# Nanobody mutations at the surface of a 4Fe-4S ferredoxin

The surface covered by the nanobody studied here is formed by helical segments and neighbouring loops of a 4Fe-4S ferredoxin from Chloroflexota. It mixes aromatic and aliphatic side chains with acidic and basic ones. The sequence used may represent only one domain of the protein.

Target sequence: MDEVQRRLAHIHIRSSECKGCRYCVEICPKRVYEMTTVYNELGYRVPQASHEEECIVCRRCETACPDLAIYVKRMGVRFNRRNLSVVDASYQR

Starting nanobody: QVQLVESGGGLVQPGGSLRLSCAASGFISSILGMYWVRQAPGKGPEWLSHMDIKRGTKKYTDSVKGRFTISRDNAKNTLYLQMNSLKPDDTAVYYCVALAYLYSLSLYWGQGTQVTVSS

Structure prediction before any mutation:
């Protein structure tokens, strides 16, 4: 693990709640999301966070999701004398 | 641009009710959906409810389901949040948010209205 471990977020998608509106794909300034060819039990195509490493934790996707299907978990940065390390931050909404 | 102005906040006792209003102006024909979001001191924003403008479909987060009702007066371009059975944990600044497509898909936020639930 080196100082360029740059994942600021881990993204959770509740695919069972998603209704395939694609707002997350369109609103994300860093193009984190792509639509998949996977359908959920409701019959909707669901997205995935294909480029999670690009996330800047702006939370536009959380707010814009009409189904409350997206949760962005902020990852912390842990300091030491030599290097920065990525540490798991507590859940935030 | 889309402008949103919330009103109707205030101090209320536990178990009480309030109705929040959100007056929308500007390019309101571009609005696809409207939301209520709240932020308690020291916490991140909490999505509460959404209304789809075209179909009027409503959704609520579990913590407010059954207590809060989102509605809209189409003639006045005003979104409402009826809040019943208020609890101290509902104390927050309440924001009206619109998702609109002018040049790109964007979120527009009001200034917020304070709701305080206290004995």

Residues are numbered sequentially along each chain, without an antibody numbering scheme. All structures and changes in binding described here are computational predictions, not experimental observations.

In the starting complex, binder Leu32, Leu99 and Leu105 gather around target Tyr23. Binder Tyr35, Trp47 and Leu107 meet target Thr63 and its neighbours, while binder His50 and Lys59 lie against target Pro66 and Asp67, respectively. Each variant is made from, and compared with, the running best, which is initially this design.

## 1. L99Y

The CDR3 mutation L99Y is predicted to destabilize the complex severely. Binder Leu99 rests against target Tyr23, but with tyrosine in its place the nanobody has no reliably modelled position. The larger, rigid ring may not fit the space that leucine occupies.

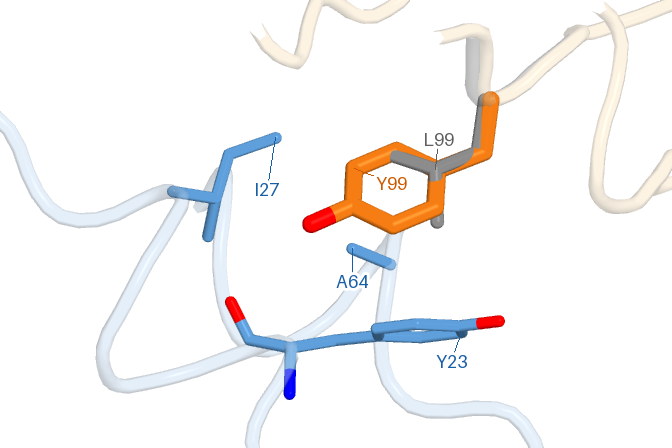
L99Y overlaid on the earlier pose near target Tyr23, Ile27 and Ala64, with the old side chain gray, the new one orange and target residues blue. Throughout, dashed lines are the polar contacts of just the one model drawn; the description keeps to bonds found in a majority of the models.

## 2. L32G, K59Y and L105I

With L32G in CDR1, K59Y in CDR2 and L105I in CDR3, predicted affinity falls sharply. The nanobody binds in a different orientation. Gly32 lacks leucine's contact with target Tyr23 and only grazes Thr63. Binder Tyr59 leaves target Asp67 to lie against Arg59 and hydrogen-bond to Glu62. Binder Ile105 keeps target Tyr23 and Glu26 but exchanges Ile27 for Ala64. Lost nonpolar contact may contribute, although the three effects cannot be separated.

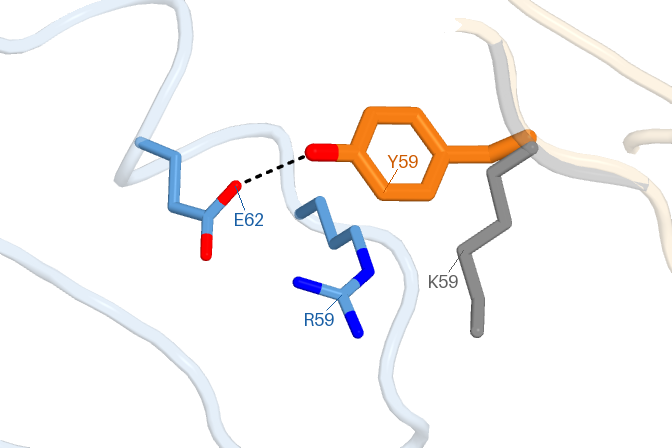
K59Y beside target Arg59 and Glu62, with the old binder overlaid on the new pose.

## 3. Y35R, L105K and L107M

Combining Y35R in CDR1 with L105K and L107M in CDR3 is strongly disfavored by the calculation. No dependable arrangement emerges. In the running best, binder Tyr35 hydrogen-bonds to the backbone of target Ala64, Leu105 covers target Tyr23, Glu26 and Ile27, and Leu107 covers target Arg60, Thr63 and Ala64. Placing two charges among these largely nonpolar contacts may be costly, but no mutation can be singled out.

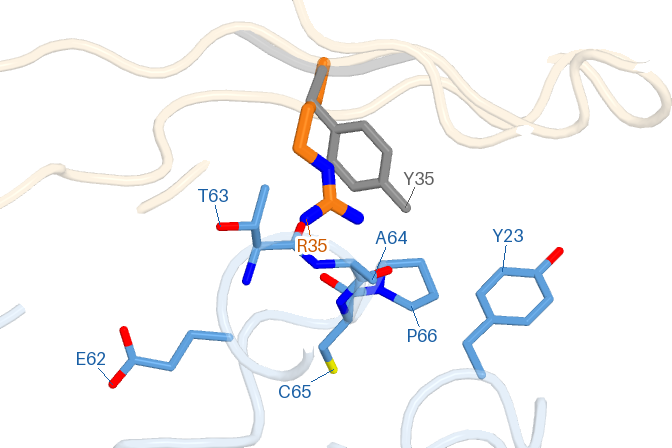
Y35R overlaid on the earlier pose, with target Tyr23 and Glu62 through Pro66.

## 4. L32D, Y35M and L99Y

The predicted effect of L32D and Y35M in CDR1, together with L99Y in CDR3, is strongly negative. The binding geometry becomes uncertain. Aspartate replaces a leucine that touches target Tyr23, and methionine lacks the hydroxyl of binder Tyr35. Since L99Y alone produces a similar result, little can be concluded about the other two.

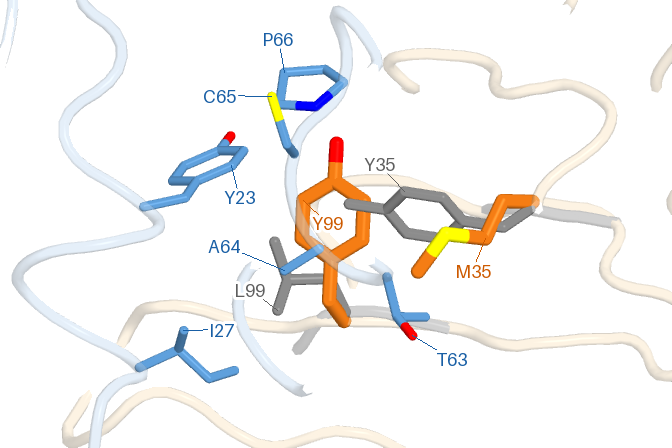
Y35M and L99Y overlaid on the earlier pose, near target Tyr23, Ile27 and Thr63 through Pro66.

## 5. Y35W

The variant carrying only Y35W in CDR1 is expected to be a much weaker binder. Tyr35 sits against target Thr63 and Ala64 and bonds to the latter's backbone, whereas the tryptophan variant cannot be placed with confidence. The indole is probably too broad, or presents its hydrogen-bond donor in an unsuitable direction.

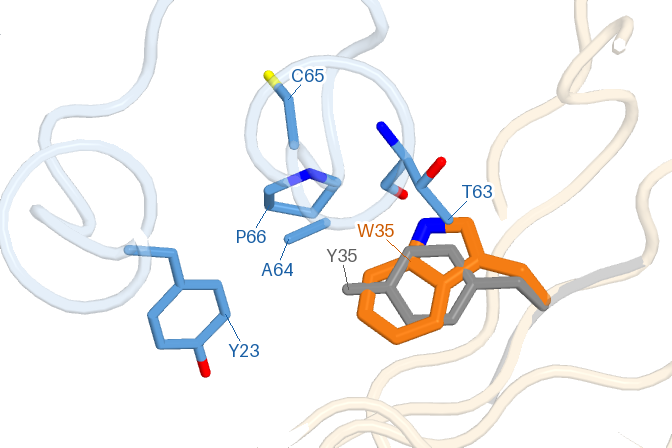
Y35W overlaid on the earlier pose, with target Tyr23 and Thr63 through Pro66.

## 6. L99F

Predicted affinity falls steeply with L99F in CDR3. As with tyrosine, no reliable complex is obtained once the leucine beside target Tyr23 is replaced. Phenylalanine has no hydroxyl, so the difficulty shared by both mutations is likely to be the size or shape of the ring.

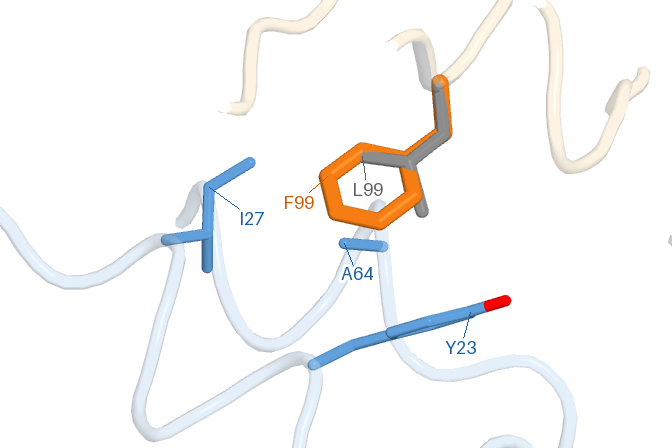
L99F overlaid on the earlier pose near target Tyr23, Ile27 and Ala64.

## 7. S106D

S106D in CDR3 leaves predicted affinity essentially unchanged. Binder Ser106 only brushes target Ile27, while aspartate forms a salt bridge with target Arg60. The attraction may merely repay the cost of stripping water from the two charges. The starting design remains the running best.

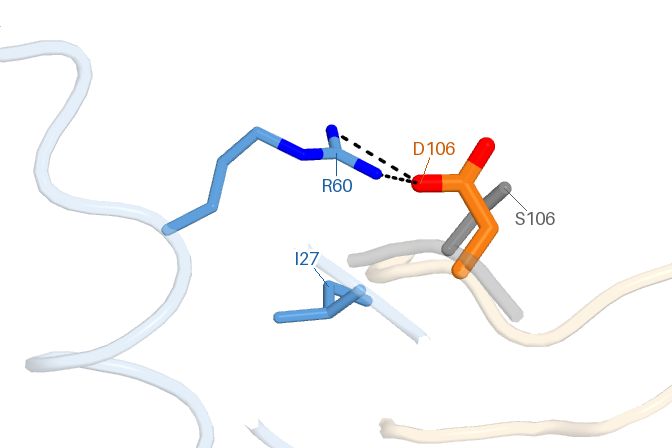
S106D with target Ile27 and Arg60.

## 8. K59R and L107F

Together, K59R in CDR2 and L107F in CDR3 are predicted to destabilize the complex. Binder Arg59 trades the contact with target Asp67 for one with Leu68 and a hydrogen bond to the Pro66 backbone. Binder Phe107 adds target Ile27 to leucine's contacts.

The nanobody shifts, however. Its Tyr35 moves its hydrogen bond from target Ala64 to Thr63, its Trp47 loses a bond to that threonine's backbone, and its Arg55 approaches the like-charged target Lys19. These rearrangements may outweigh the added contacts.

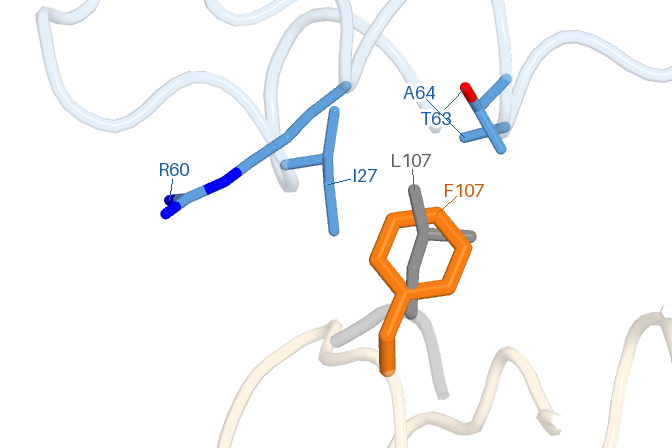
L107F with target Ile27, Arg60, Thr63 and Ala64.

## 9. Y35K, S104R and L107V

The combination of Y35K in CDR1 with S104R and L107V in CDR3 is predicted to stabilize the complex. Binder Lys35 gives up tyrosine's bond to target Ala64, instead bonding to the backbone of Thr63 and Cys65 and touching Leu68. A flexible chain ending in an ammonium group is well suited to reaching backbone carbonyls. Binder Val107 retains only target Thr63, and position 104 makes no persistent contact before or after.

As the nanobody shifts, framework Pro45 meets target Arg59, and framework Trp47 exchanges its hydrogen bond to target Thr63 for one to Glu62. Lysine is a plausible contributor, but its effect is not isolated. All three mutations enter the running best.

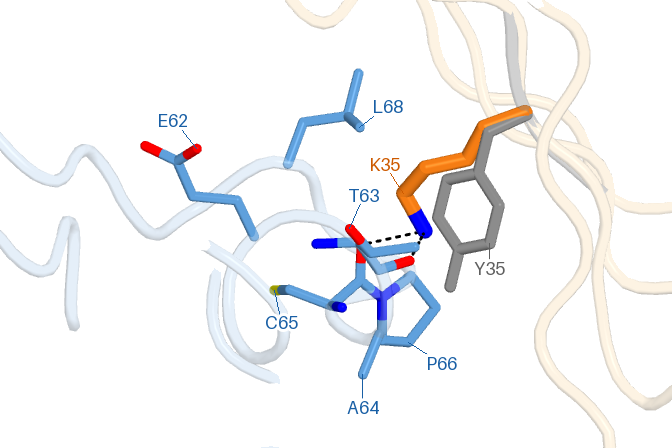
Y35K near target Glu62 through Pro66 and Leu68, with the old binder overlaid on the new pose.

## 10. L99A, L105Y and S106W

Introducing L99A, L105Y and S106W into CDR3 has a strongly negative predicted effect. The variant settles into no convincing orientation. Alanine shortens the side chain that now touches both Tyr23 and Ala64 of the target, while the two aromatics add bulk near target Ile27. A cavity, crowding or both could be responsible.

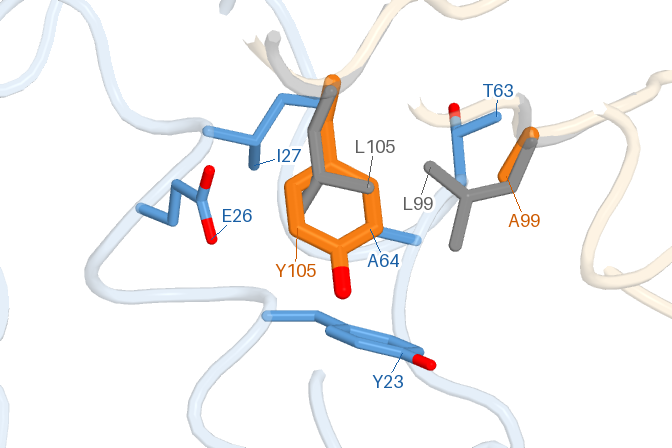
L105Y and L99A overlaid on the earlier pose, with target Tyr23, Glu26, Ile27, Thr63 and Ala64.

## 11. V97A and L105G

The CDR3 pair V97A and L105G is heavily disfavored by the calculation. Binder Val97 touches target Thr63, and binder Leu105 spans target Tyr23, Glu26 and Ile27. With both trimmed, the interface is no longer well defined, plausibly because too much nonpolar surface is removed.

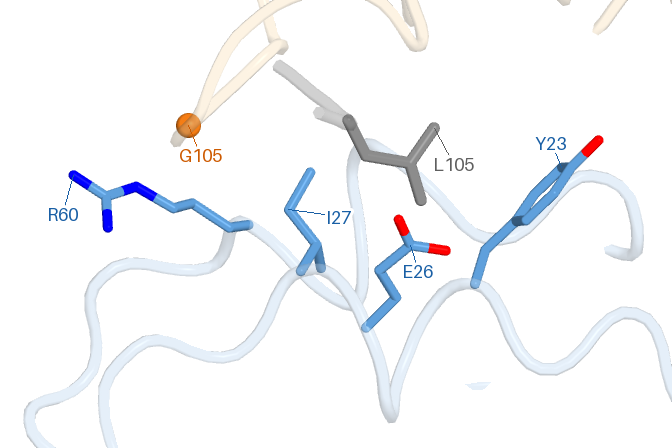
L105G overlaid on the earlier pose near target Tyr23, Glu26, Ile27 and Arg60.

## 12. L105P

L105P in CDR3 is expected to give a far weaker binder. Proline stays against target Glu26 and Ile27 but loses Tyr23, and the nanobody shifts. A new hydrogen bond from binder Tyr101 to target Glu26 does not appear to compensate. Proline's shorter reach and constrained backbone may both matter.

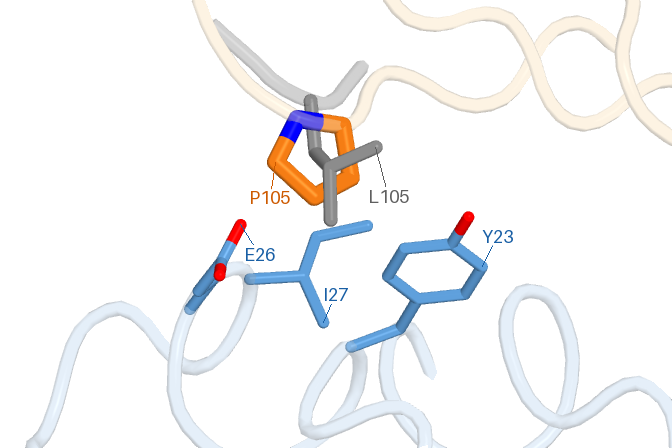
L105P with target Tyr23, Glu26 and Ile27.

## 13. L105V

The conservative CDR3 mutation L105V is predicted to destabilize the complex greatly. Valine likewise keeps target Glu26 and Ile27 and loses Tyr23, and in the shifted complex binder Lys35 parts from target Leu68. Because valine lacks proline's ring, the shared result suggests that reaching Tyr23 is an important part of leucine's role.

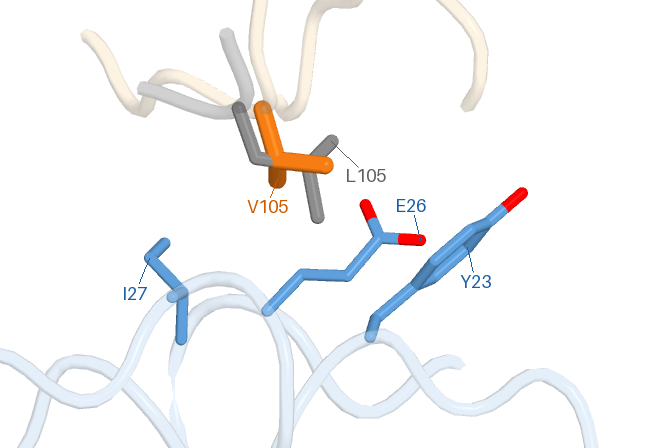
L105V with target Tyr23, Glu26 and Ile27.

## 14. K35Y, Y101R and V107F

When K35Y in CDR1 accompanies Y101R and V107F in CDR3, predicted affinity falls. The nanobody adopts a different orientation, in which Tyr35 bonds to the backbone of target Thr63 but loses lysine's contacts with Cys65 and Leu68. Binder Arg101 forms a salt bridge with target Glu26, and binder Phe107 spreads over target Ile27, Arg60, Thr63 and Ala64. As in variant 8, the broader coverage by phenylalanine brings no net predicted benefit, though it is again not tested alone.

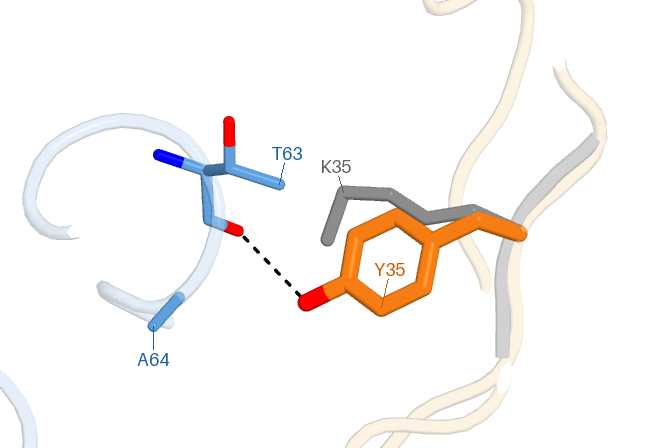
K35Y near target Thr63 and Ala64, with the old binder overlaid on the new pose.

## 15. L99R

For L99R in CDR3, the predicted effect is severely negative. The leucine between target Tyr23 and Ala64 gives way to a long, charged side chain, and no trustworthy complex results. Together with the aromatic replacements, this suggests a confined site suited to a medium-sized aliphatic group.

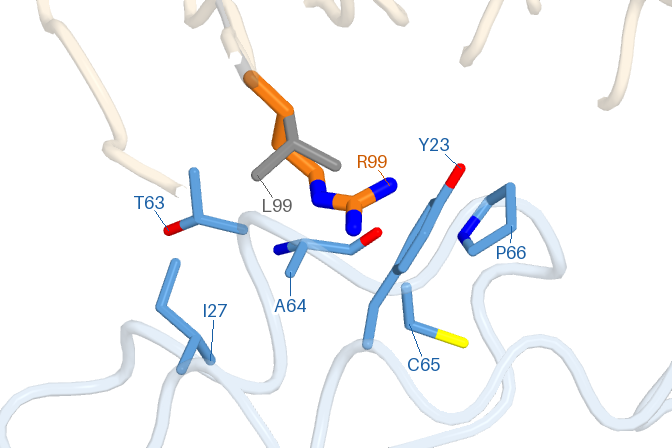
L99R overlaid on the earlier pose, with target Tyr23, Ile27 and Thr63 through Pro66.

## 16. Y101R

On its own, Y101R in CDR3 is favored by the calculation. Tyrosine makes only glancing contact with target Glu26, whereas arginine has the length and charge to form a salt bridge with it. The same bridge appears in variant 14, so the loss there probably arises from the accompanying mutations. Y101R joins the running best.

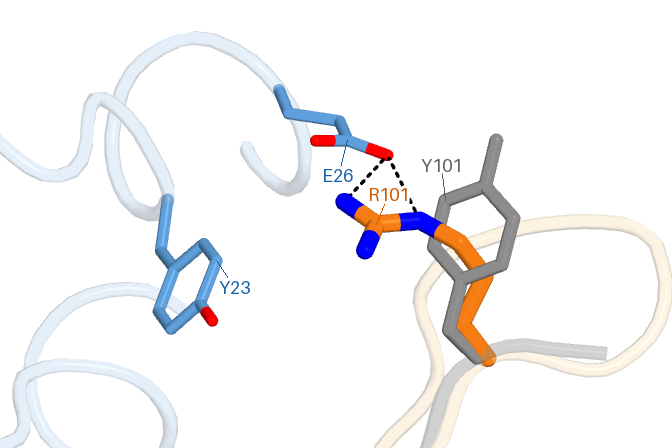
Y101R with target Tyr23 and Glu26.

## 17. K58I

The predicted effect of K58I in CDR2 is neutral. Neither lysine nor isoleucine engages the target consistently, which fits this indifference. Framework Trp109 gains a contact with target Thr63 without evident benefit, and the mutation is not retained.

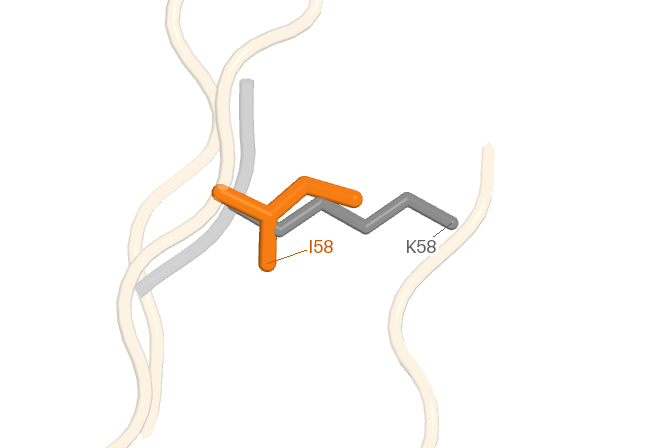
K58I, with no target residue close enough to be drawn.

## 18. I28T and I53L

Predicted affinity rises with I28T in CDR1 and I53L in CDR2. Neither position has a lasting contact with the target before or after. Elsewhere, binder Trp47 gains contact with target Arg59, binder Arg55 with target Lys19, and binder Val107 with target Ile27. An indirect adjustment of the loops is possible, but the contacts do not explain how either mutation acts. Both are carried into the running best.

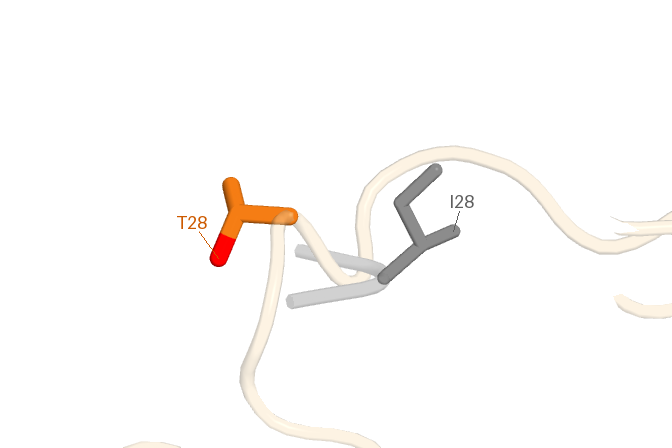
I28T, with the old binder overlaid on the new pose and no target residue close enough to be drawn.

## 19. R55L, L105K and V107A

The variant with R55L in CDR2 and L105K and V107A in CDR3 is expected to be a much weaker binder. Its placement on the target is unresolved. Losing binder Arg55 removes a like charge near target Lys19, but also a salt bridge with target Asp67. Lysine puts a charge where leucine covers target Tyr23 and Ile27, and alanine shortens a side chain touching target Ile27, Thr63 and Ala64. Any of these could contribute.

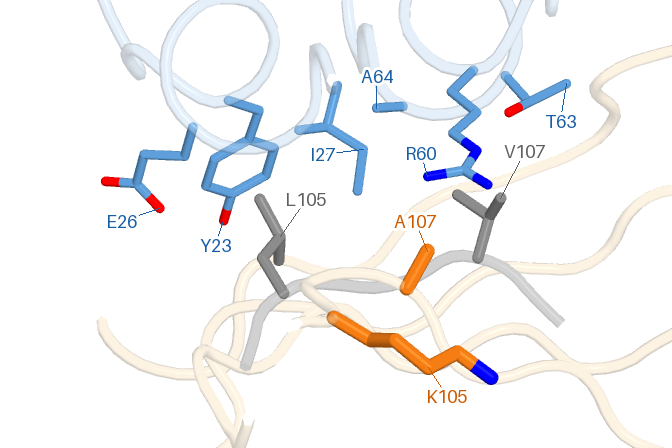
V107A and L105K with target Tyr23, Glu26, Ile27, Arg60, Thr63 and Ala64.

## The resulting design and the target's preferences

The best design overall is variant 18, which carries I28T, Y35K, I53L, Y101R, S104R and L107V. Its interface is modelled with confidence, and it is expected to be a much stronger binder than the starting nanobody.

Final nanobody: QVQLVESGGGLVQPGGSLRLSCAASGFTSSILGMKWVRQAPGKGPEWLSHMDLKRGTKKYTDSVKGRFTISRDNAKNTLYLQMNSLKPDDTAVYYCVALARLYRLSVYWGQGTQVTVSS

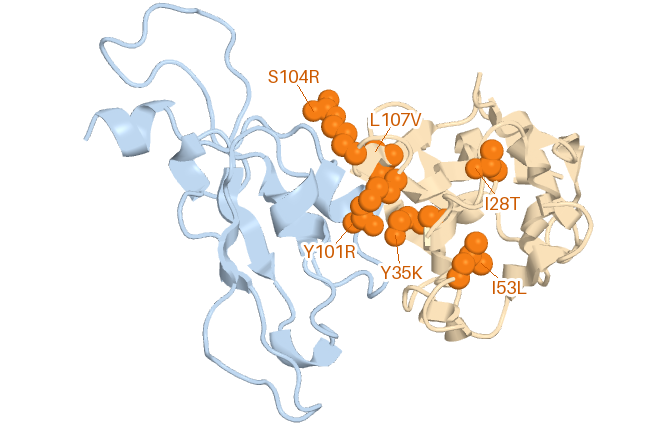
The whole final complex, with the target pale blue, the binder pale orange and side chains that differ from the start shown as orange spheres.

The predictions favor a closely fitted aliphatic centre over target Tyr23, Ile27 and Ala64. Leucine is preferred to every replacement tried at binder positions 99 and 105, and binder Leu32 adds to the cover of Tyr23. Around target Thr63, the favored arrangement has valines at binder positions 97 and 107, framework tryptophans at 47 and 109, and a slender hydrogen-bond donor, Lys35, reaching the target backbone. The evidence for Lys35 and Val107 comes only from combined mutations.

Around this centre, the predictions favor arginine at binder position 101, opposite target Glu26. The final model also pairs binder Arg55 with target Asp67 and binder Lys59 with target Glu17, although these pairs are not tested in isolation, and S106D shows that a salt bridge need not raise predicted affinity. The changes most clearly disfavored are aromatic rings or arginine at binder position 99, tryptophan at 35, and shorter side chains at 105 that no longer reach target Tyr23.